# Editing a minibinder against a pyrroline-5-carboxylate reductase domain

The binder covers an exposed strand edge, together with the helices and loops beside it, on the catalytic N-terminal domain-containing pyrroline-5-carboxylate reductase protein from Acetobacteraceae. All structures and the scores that rank them are computed, with no experiment behind them.

Target sequence: MLSARSLDEAQQQAAQLGSLASAGTPEQASAFGDVVVLAVPYRAIPALGKQLSGVVKGKILLDPSNFYPSRDGAIAATAAHDAAGITTQHYFPGARVVRGFNSIDMSVLRTEAHRRPPLLAVPIAGDDPSAVRAVADLVRAAGFDPVITGDLASSIAFQPGGPGFEVKTDATRLKAVLARK

Starting 68-residue binder: MSRRFRELEVSPNEGVPEAAREIAERLRRAEERGDYEEAGRSARALIIALALPRLKRIRFTFILPERS

Here is the predicted structure of the unmutated complex.
Amino acid sequence: MLSARSLDEAQQQAAQLGSLASAGTPEQASAFGDVVVLAVPYRAIPALGKQLSGVVKGKILLDPSNFYPSRDGAIAATAAHDAAGITTQHYFPGARVVRGFNSIDMSVLRTEAHRRPPLLAVPIAGDDPSAVRAVADLVRAAGFDPVITGDLASSIAFQPGGPGFEVKTDATRLKAVLARK
Amino acid sequence: MSRRFRELEVSPNEGVPEAAREIAERLRRAEERGDYEEAGRSARALIIALALPRLKRIRFTFILPERS
């Protein structure tokens, strides 16, 4: 069914990318530093911060997670109120946190990447301009149009409960949705 | 509780196929179990991983649950 089709498609894409891939140079890596992607349940963020916050200082920390109140407990309420990105930043002092890719659902993954323009918009936010630019480049590489909403706190507009959460539209209309608040 | 995390280090143009295959398998298993939250997480990680070869300058590390 859906999962079998998704796996086949992903494996075929991975093989194509492997044939097109070339190694980056050490200078390229040092120019941006490492990016760490937190692909974990939101409730795991405090424990992960204890284990990794020292290791990820100075690095870009891409947080595509979403809180889920019935599963994540009290931290979900904190994230809903303060912005999930701010809550993540609390547990990773010194990391350059960017919220991005959290506002994409399954239907987008199969049909919308690299679509005929206008591209589907993906909102991103962060406090460090160079980290936000790096993630914007990643969003473009993934076949979407990045919409920078502002500082990390502005990510509240596109987290669960926000007016921009998983809104499937182009950049012009997404900006209009976010402006109506 | 104790957190068990899988770290997938992806250098430009070296680890993308392996990372994408592992993440896609996690997506498949999550869908089979009806774990839509984990399926969503895996799907978002997968689209990030599949974009990496176009960047050429950034090394990525994916932090994934060891088991759901």
């Amino acid at each position: 069914m859906l999962s079998a089709r998704s796996l086949d498609e992903a494996q075929q894409q991975a093989a194509q990318l492997g044939s097109l891939a070339s190694a980056g140079t050490p200078e390229q890596a040092s120019a941006f530093g490492d990016v760490v992607v937190l692909a974990v349940p939101y409730r795991a963020i405090p424990a992960l911060g204890k284990q990794l916050s020292g290791v990820v200082k100075g690095k870009i920390l891409l947080d595509p997670s979403n809180f889920y109140p019935s599963r994540d407990g009290a931290i979900a309420a904190t994230a809903a109120h303060d912005a999930a990105g701010i809550t993540t930043q609390h547990y990773f002092p010194g990391a350059r946190v960017v919220r991005g890719f959290n506002s994409i659902d399954m239907s987008v993954l199969r049909t919308e990447a690299h679509r005929r323009p206008p591209l589907l918009a993906v909102p991103i936010a962060g406090d460090d301009p160079s980290a936000v630019r790096a993630v914007a480049d990643l969003v473009r590489a993934a076949g979407f149009d990045p919409v920078i909403t502002g500082d990390l706190a502005s990510s509240i507009a596109f987290q669960p409960g926000g007016p921009g959460f998983e809104v499937k539209t182009d950049a012009t209309r997404l900006k209009a949705v976010l402006a109506r608040k | 509780m104790s957190r068990r995390f899988r770290e997938l280090e992806v250098s430009p143009n070296e680890g993308v196929p392996e990372a994408a295959r592992e993440i896609a398998e996690r997506l498949r298993r999550a869908e089979e179990r009806g774990d839509y939250e984990e399926a969503g997480r895996s799907a978002r990680a997968l689209i990030i991983a599949l974009a990496l070869p176009r960047l050429k300058r950034i090394r990525f590390t994916f932090i994934l649950p060891e088991r759901s």

The binder's second strand pairs with the backbone of target Val35, Val37 and Ala39. Its second helix runs from target Tyr68 and Arg71, past Phe101 and Leu109, to Ala141 and Ala142. Every edit is in the binder, and each variant is compared with the reference, the best design so far.

1. What does I47T do in the second helix? Prediction: it ranks better and becomes the reference. Binder Ile47 rests against target Phe101 and Leu109, while the smaller threonine keeps only Leu109. The binder shifts and its Glu31 forms a salt bridge with target Arg110, so the benefit may come from repositioning.

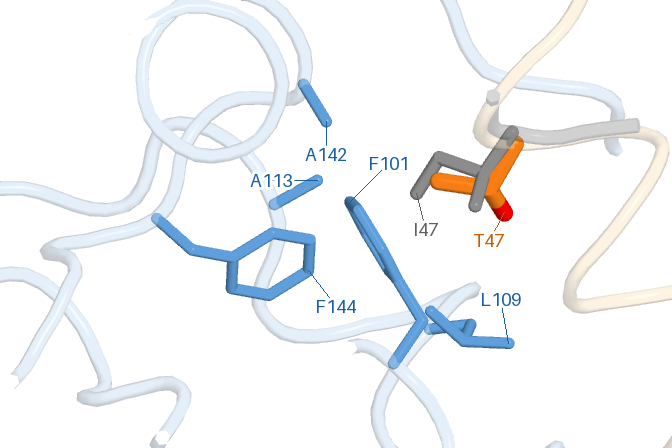
I47T near target Phe101 and Leu109, with the old side chain gray, the new one orange and target residues blue. Only one of the repeated predictions is pictured each time, with dashes for its possible hydrogen bonds; only those that persist from model to model count as bonds in the text.

2. How does F60W fare in the second strand? Prediction: it ranks about level, and the reference stays. Tryptophan covers the same target residues as phenylalanine, Val35, Val37 and Leu138, suggesting that this hydrophobic patch accepts either ring. The pose moves, and binder Arg54 gains a hydrogen bond to target His114.

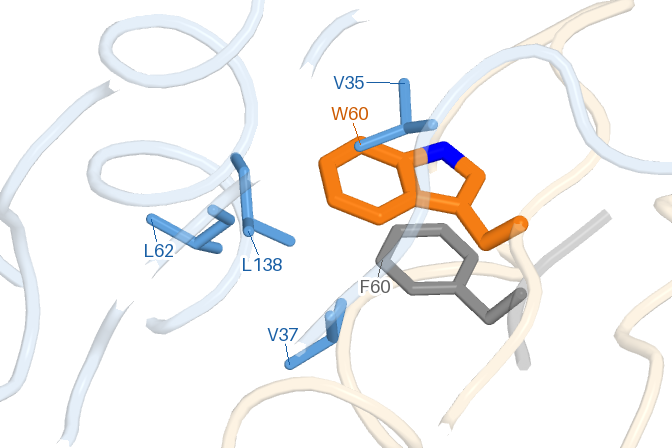
F60W with target Val35, Val37, Leu62 and Leu138.

3. What follows from E7Q+G40D+I58R? Prediction: the variant is superior by the score, and all three edits carry forward. Binder Gln7, in the first strand, now grazes target Leu52, and helical Asp40 adds light contact with target Asn66 and Tyr68. Loop residue 58 trades a glancing touch on target Val35 for packing against Ala134. As the binder resettles, its Glu37 pairs with target Arg43, its Arg44 exchanges a hydrogen bond to the backbone of target Pro64 for one to Asn102, and its Thr47 leaves target Leu109. No single edit can take the credit.

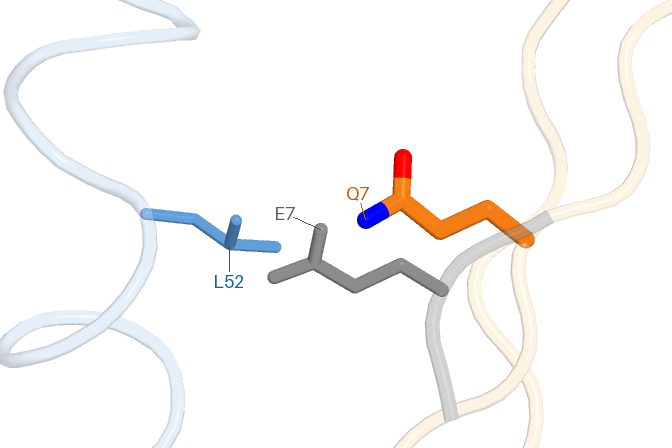
E7Q beside target Leu52.

4. What is the effect of Y36F+K56Q+R59L? Prediction: the set is harmful and is dropped. Binder positions 36 and 56 have no lasting target contact before or after. In the loop, Leu59 keeps the backbone hydrogen bond to target Val35 but cannot form arginine's salt bridge with target Asp34. Binder Leu64 also leaves target Ala39. Either loss could contribute, but neither is isolated.

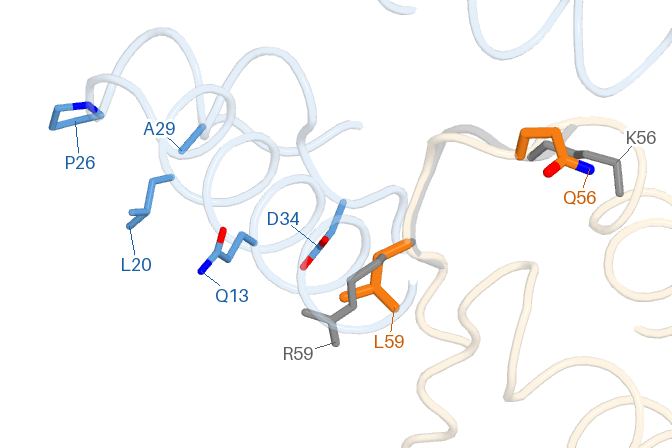
R59L and K56Q with target Pro26, Ala29 and Asp34.

5. Does E37D matter in the second helix? Prediction: it is harmless, but does not displace the reference. Binder Glu37 forms salt bridges with target Arg43 and Arg71 and lies against Tyr68. The shorter aspartate holds only Arg71, but also escapes the like charge of target Asp72, which may offset the losses.

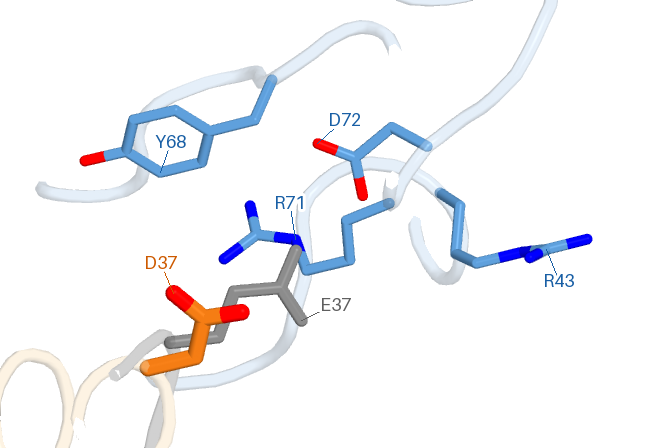
E37D among target Arg43, Tyr68, Arg71 and Asp72.

6. What happens with A51F, further along that helix? Prediction: it ranks far worse, so alanine stays. Both side chains meet target Ala141 and Ala142, but with the ring the binder shifts, separating its Glu37 from target Arg43 and its Thr47 from target Phe101, a contact present in the current reference. The helices probably sit too close here for a bulky residue.

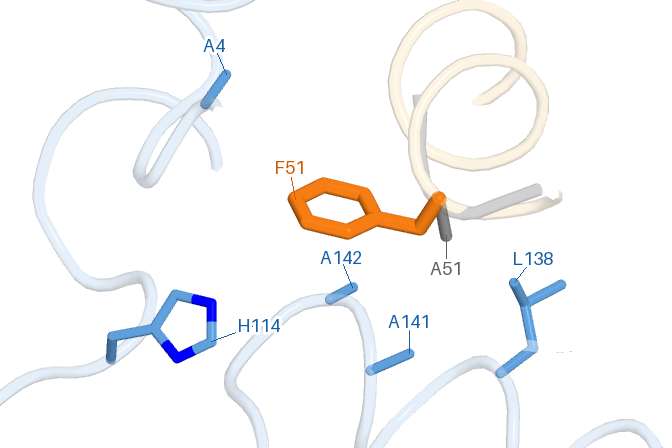
A51F near target Ala141 and Ala142, with the old binder laid onto the new pose.

7. Where does R41L+R57L rank? Prediction: about even with the reference, which stands. Binder Leu41 keeps arginine's contacts with target Val40 and Pro41 and adds Ala39, suggesting that a nonpolar chain suffices here. Loop residue Leu57 only brushes target Ala134. Elsewhere, gains and losses may cancel: binder Gln7 reaches target Phe32, for example, while binder Pro65 leaves target Val40.

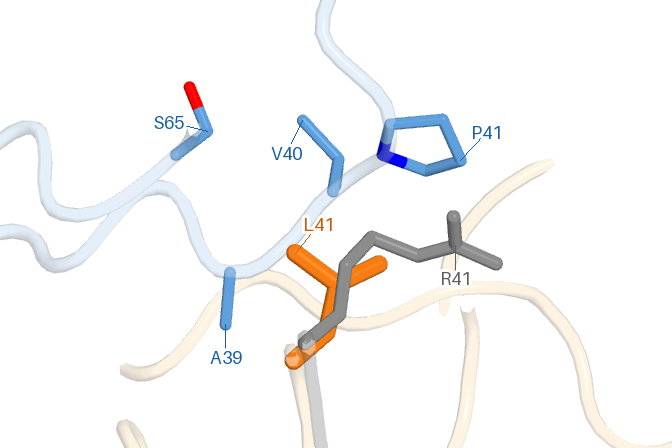
R41L with target Ala39, Val40 and Pro41.

8. How does E31L+E37D compare? Prediction: the pair is neutral and is not kept. In the binder's first helix, Leu31 gives up the salt bridge to target Arg110 and only skims Met106. Binder Asp37 again retains just target Arg71. The bridges to target Arg110 and Arg43 therefore appear dispensable.

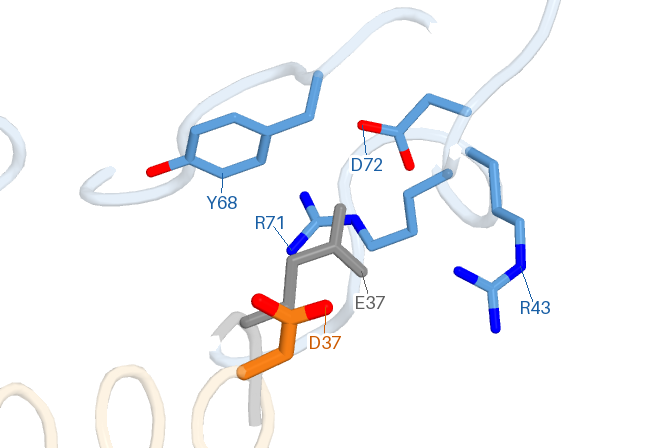
E37D beside target Arg43, Tyr68, Arg71 and Asp72.

9. What comes of M1V+D40E+F62Y? Prediction: the variant is far inferior by the score and is discarded. Binder residue 1 loses a faint contact with target Gln51. The longer Glu40 leans on target Met106 but approaches the negative charge of target Glu166, while binder Tyr62 keeps its contact with nonpolar target Val37 and adds a hydroxyl. Binder Glu37 also loses target Arg43, and binder Thr47 moves from target Phe101 to Leu109. Repulsion or a poorly accommodated hydroxyl could be responsible.

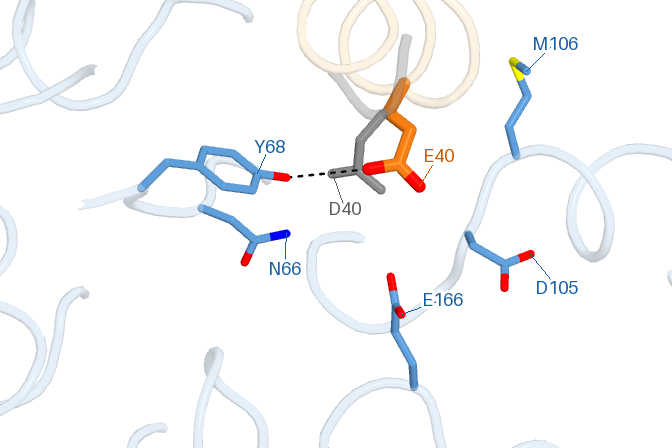
D40E with target Asp105, Met106 and Glu166.

10. What does A45F do in the middle of the second helix? Prediction: it is strongly harmful, and the reference stays. Binder Ala45 just reaches target Ala39, whereas phenylalanine presses against Ala39, Val40 and Pro64. The pose changes, pulling binder Arg41 off target Val40 and binder Glu37 off target Arg43, and bringing binder Asp40 near target Glu166. The ring seems to wedge the helix out of place.

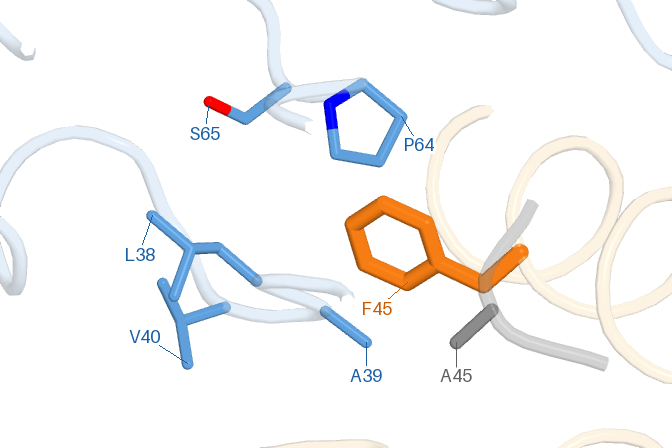
A45F near target Ala39, Val40 and Pro64.

11. How does R44I+R59N turn out? Prediction: the ranking hardly moves, and neither edit is kept. Binder Arg44 donates hydrogen bonds to the backbone of target Phe101, Asn102 and Ile104. Isoleucine cannot, but its nonpolar contacts with target Pro64, Phe101 and Leu109 may compensate in the shifted pose. Binder Asn59 keeps the backbone bond to target Val35 without the Asp34 salt bridge, so losing that bridge may not by itself explain variant 4.

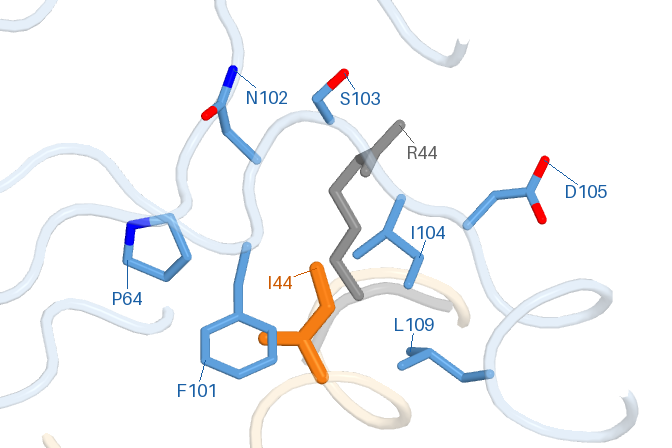
R44I with target Pro64, Phe101, Asn102 and Leu109.

12. What results from I48V+R59K+I63K? Prediction: it ranks worse and is set aside. The smaller binder Val48 loses target Val37, and binder Lys59 touches target Asp34 without a salt bridge. Binder Lys63 preserves the strand pairing but loses target Leu38 and brings a charge beside target Val36, Leu48 and Leu52. The pose shifts too. Poorer hydrophobic packing is a plausible cause, though the edits cannot be separated.

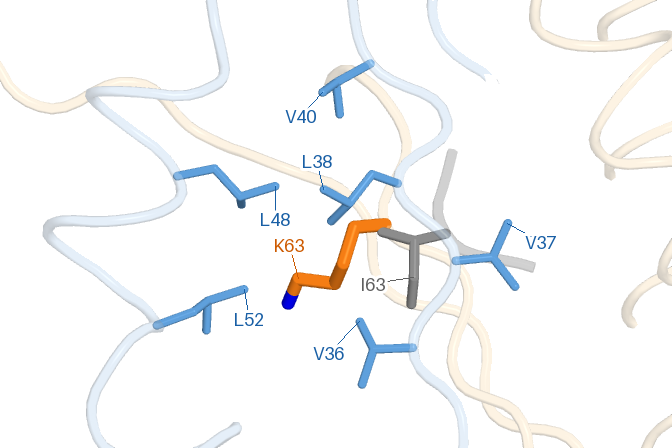
I63K among target Val36, Leu38, Leu48 and Leu52.

13. What does T61Y+L64V do to the second strand? Prediction: the pair is inferior by the score and is dropped. Binder Tyr61 keeps the backbone bonds to target Val35 and Val37 and adds contact with Asp34 and Val36. Binder Leu64 sits against target Ala39, whereas valine only grazes Ala39 and Val40. The binder moves, but the contacts offer no clear explanation.

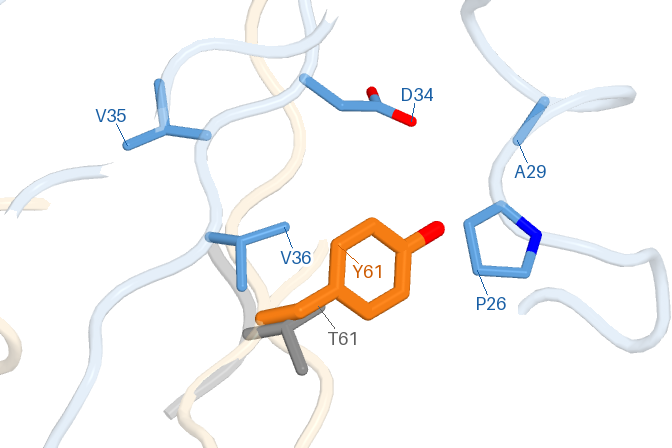
T61Y beside target Asp34, Val35 and Val36.

14. How does E37P fare? Prediction: it is harmless, with the reference unchanged. Proline stays against target Tyr68 and Arg71 but forfeits glutamate's salt bridges. Its place near the start of the helix, where proline is often tolerated, may help. So may new hydrogen bonds in the altered pose, including one from binder Asp40 to target Tyr68.

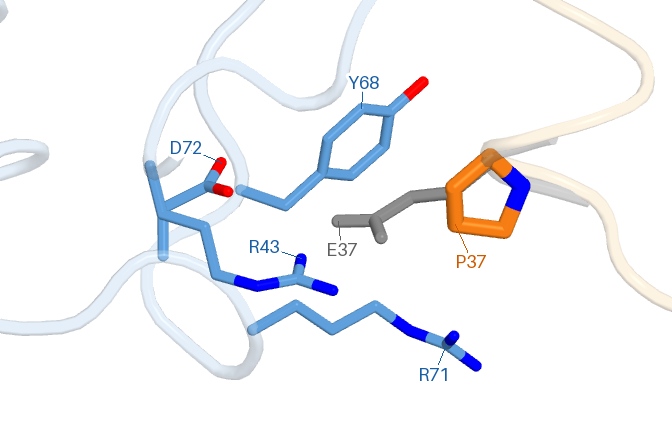
E37P with target Arg43, Tyr68 and Arg71.

15. What happens with R44K+F60W? Prediction: the pair is helpful and becomes the reference. Binder Lys44 keeps hydrogen bonds to the backbone of target Phe101 and Asn102, loses the one to Ile104, and lies along those residues and Leu109. Binder Trp60 covers the same patch as phenylalanine. Binder Gln7 gains a hydrogen bond to the backbone of target Ala31, while binder Glu37 loses target Arg43. Since F60W alone is neutral on an earlier reference, lysine or the combination may be responsible, but R44K is not tested alone.

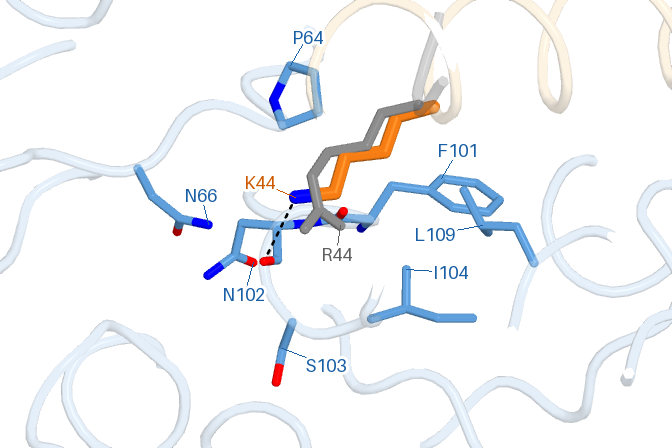
R44K with target Phe101, Asn102, Ile104 and Leu109.

The best design carries E7Q+G40D+R44K+I47T+I58R+F60W. It ranks far better than the start, and its interface is predicted with confidence.

Final sequence: MSRRFRQLEVSPNEGVPEAAREIAERLRRAEERGDYEEADRSAKALTIALALPRLKRRRWTFILPERS

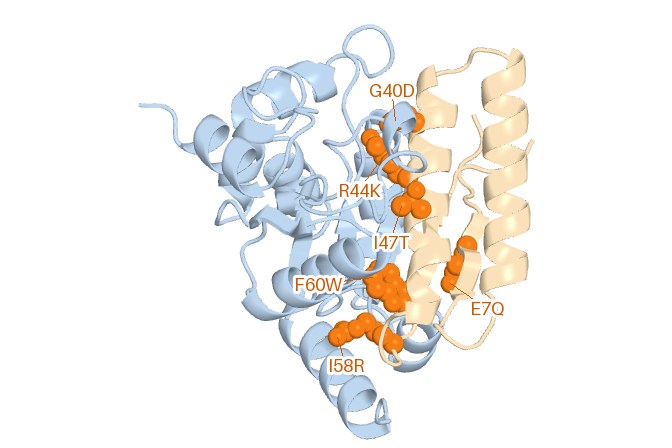
The final complex, with the target pale blue, the binder pale orange and side chains that differ from the start as orange spheres.

For this target, the predictions favor a binder strand whose residues 59, 61 and 63 pair with the target backbone from Val35 to Ala39. Hydrophobic side chains flank that pairing: binder Ile48 and an aromatic residue at 60 face target Val37 and Leu138, and binder Ile63 faces target Leu38, Leu48 and Leu52. On the binder helix, the favored design has threonine at 47 and lysine at 44, which offers both hydrogen bonds and nonpolar contact to the target loop around Phe101. Binder position 37 accepts glutamate, aspartate or proline, so its salt bridges appear optional.

The predictions most clearly favor keeping binder positions 45 and 51 small, since phenylalanine at either ranks far worse. With less certainty, because the edits come in groups, they also discourage a charge at binder position 63, a shorter side chain at 48, a longer acid at 40 and tyrosine at 61 or 62.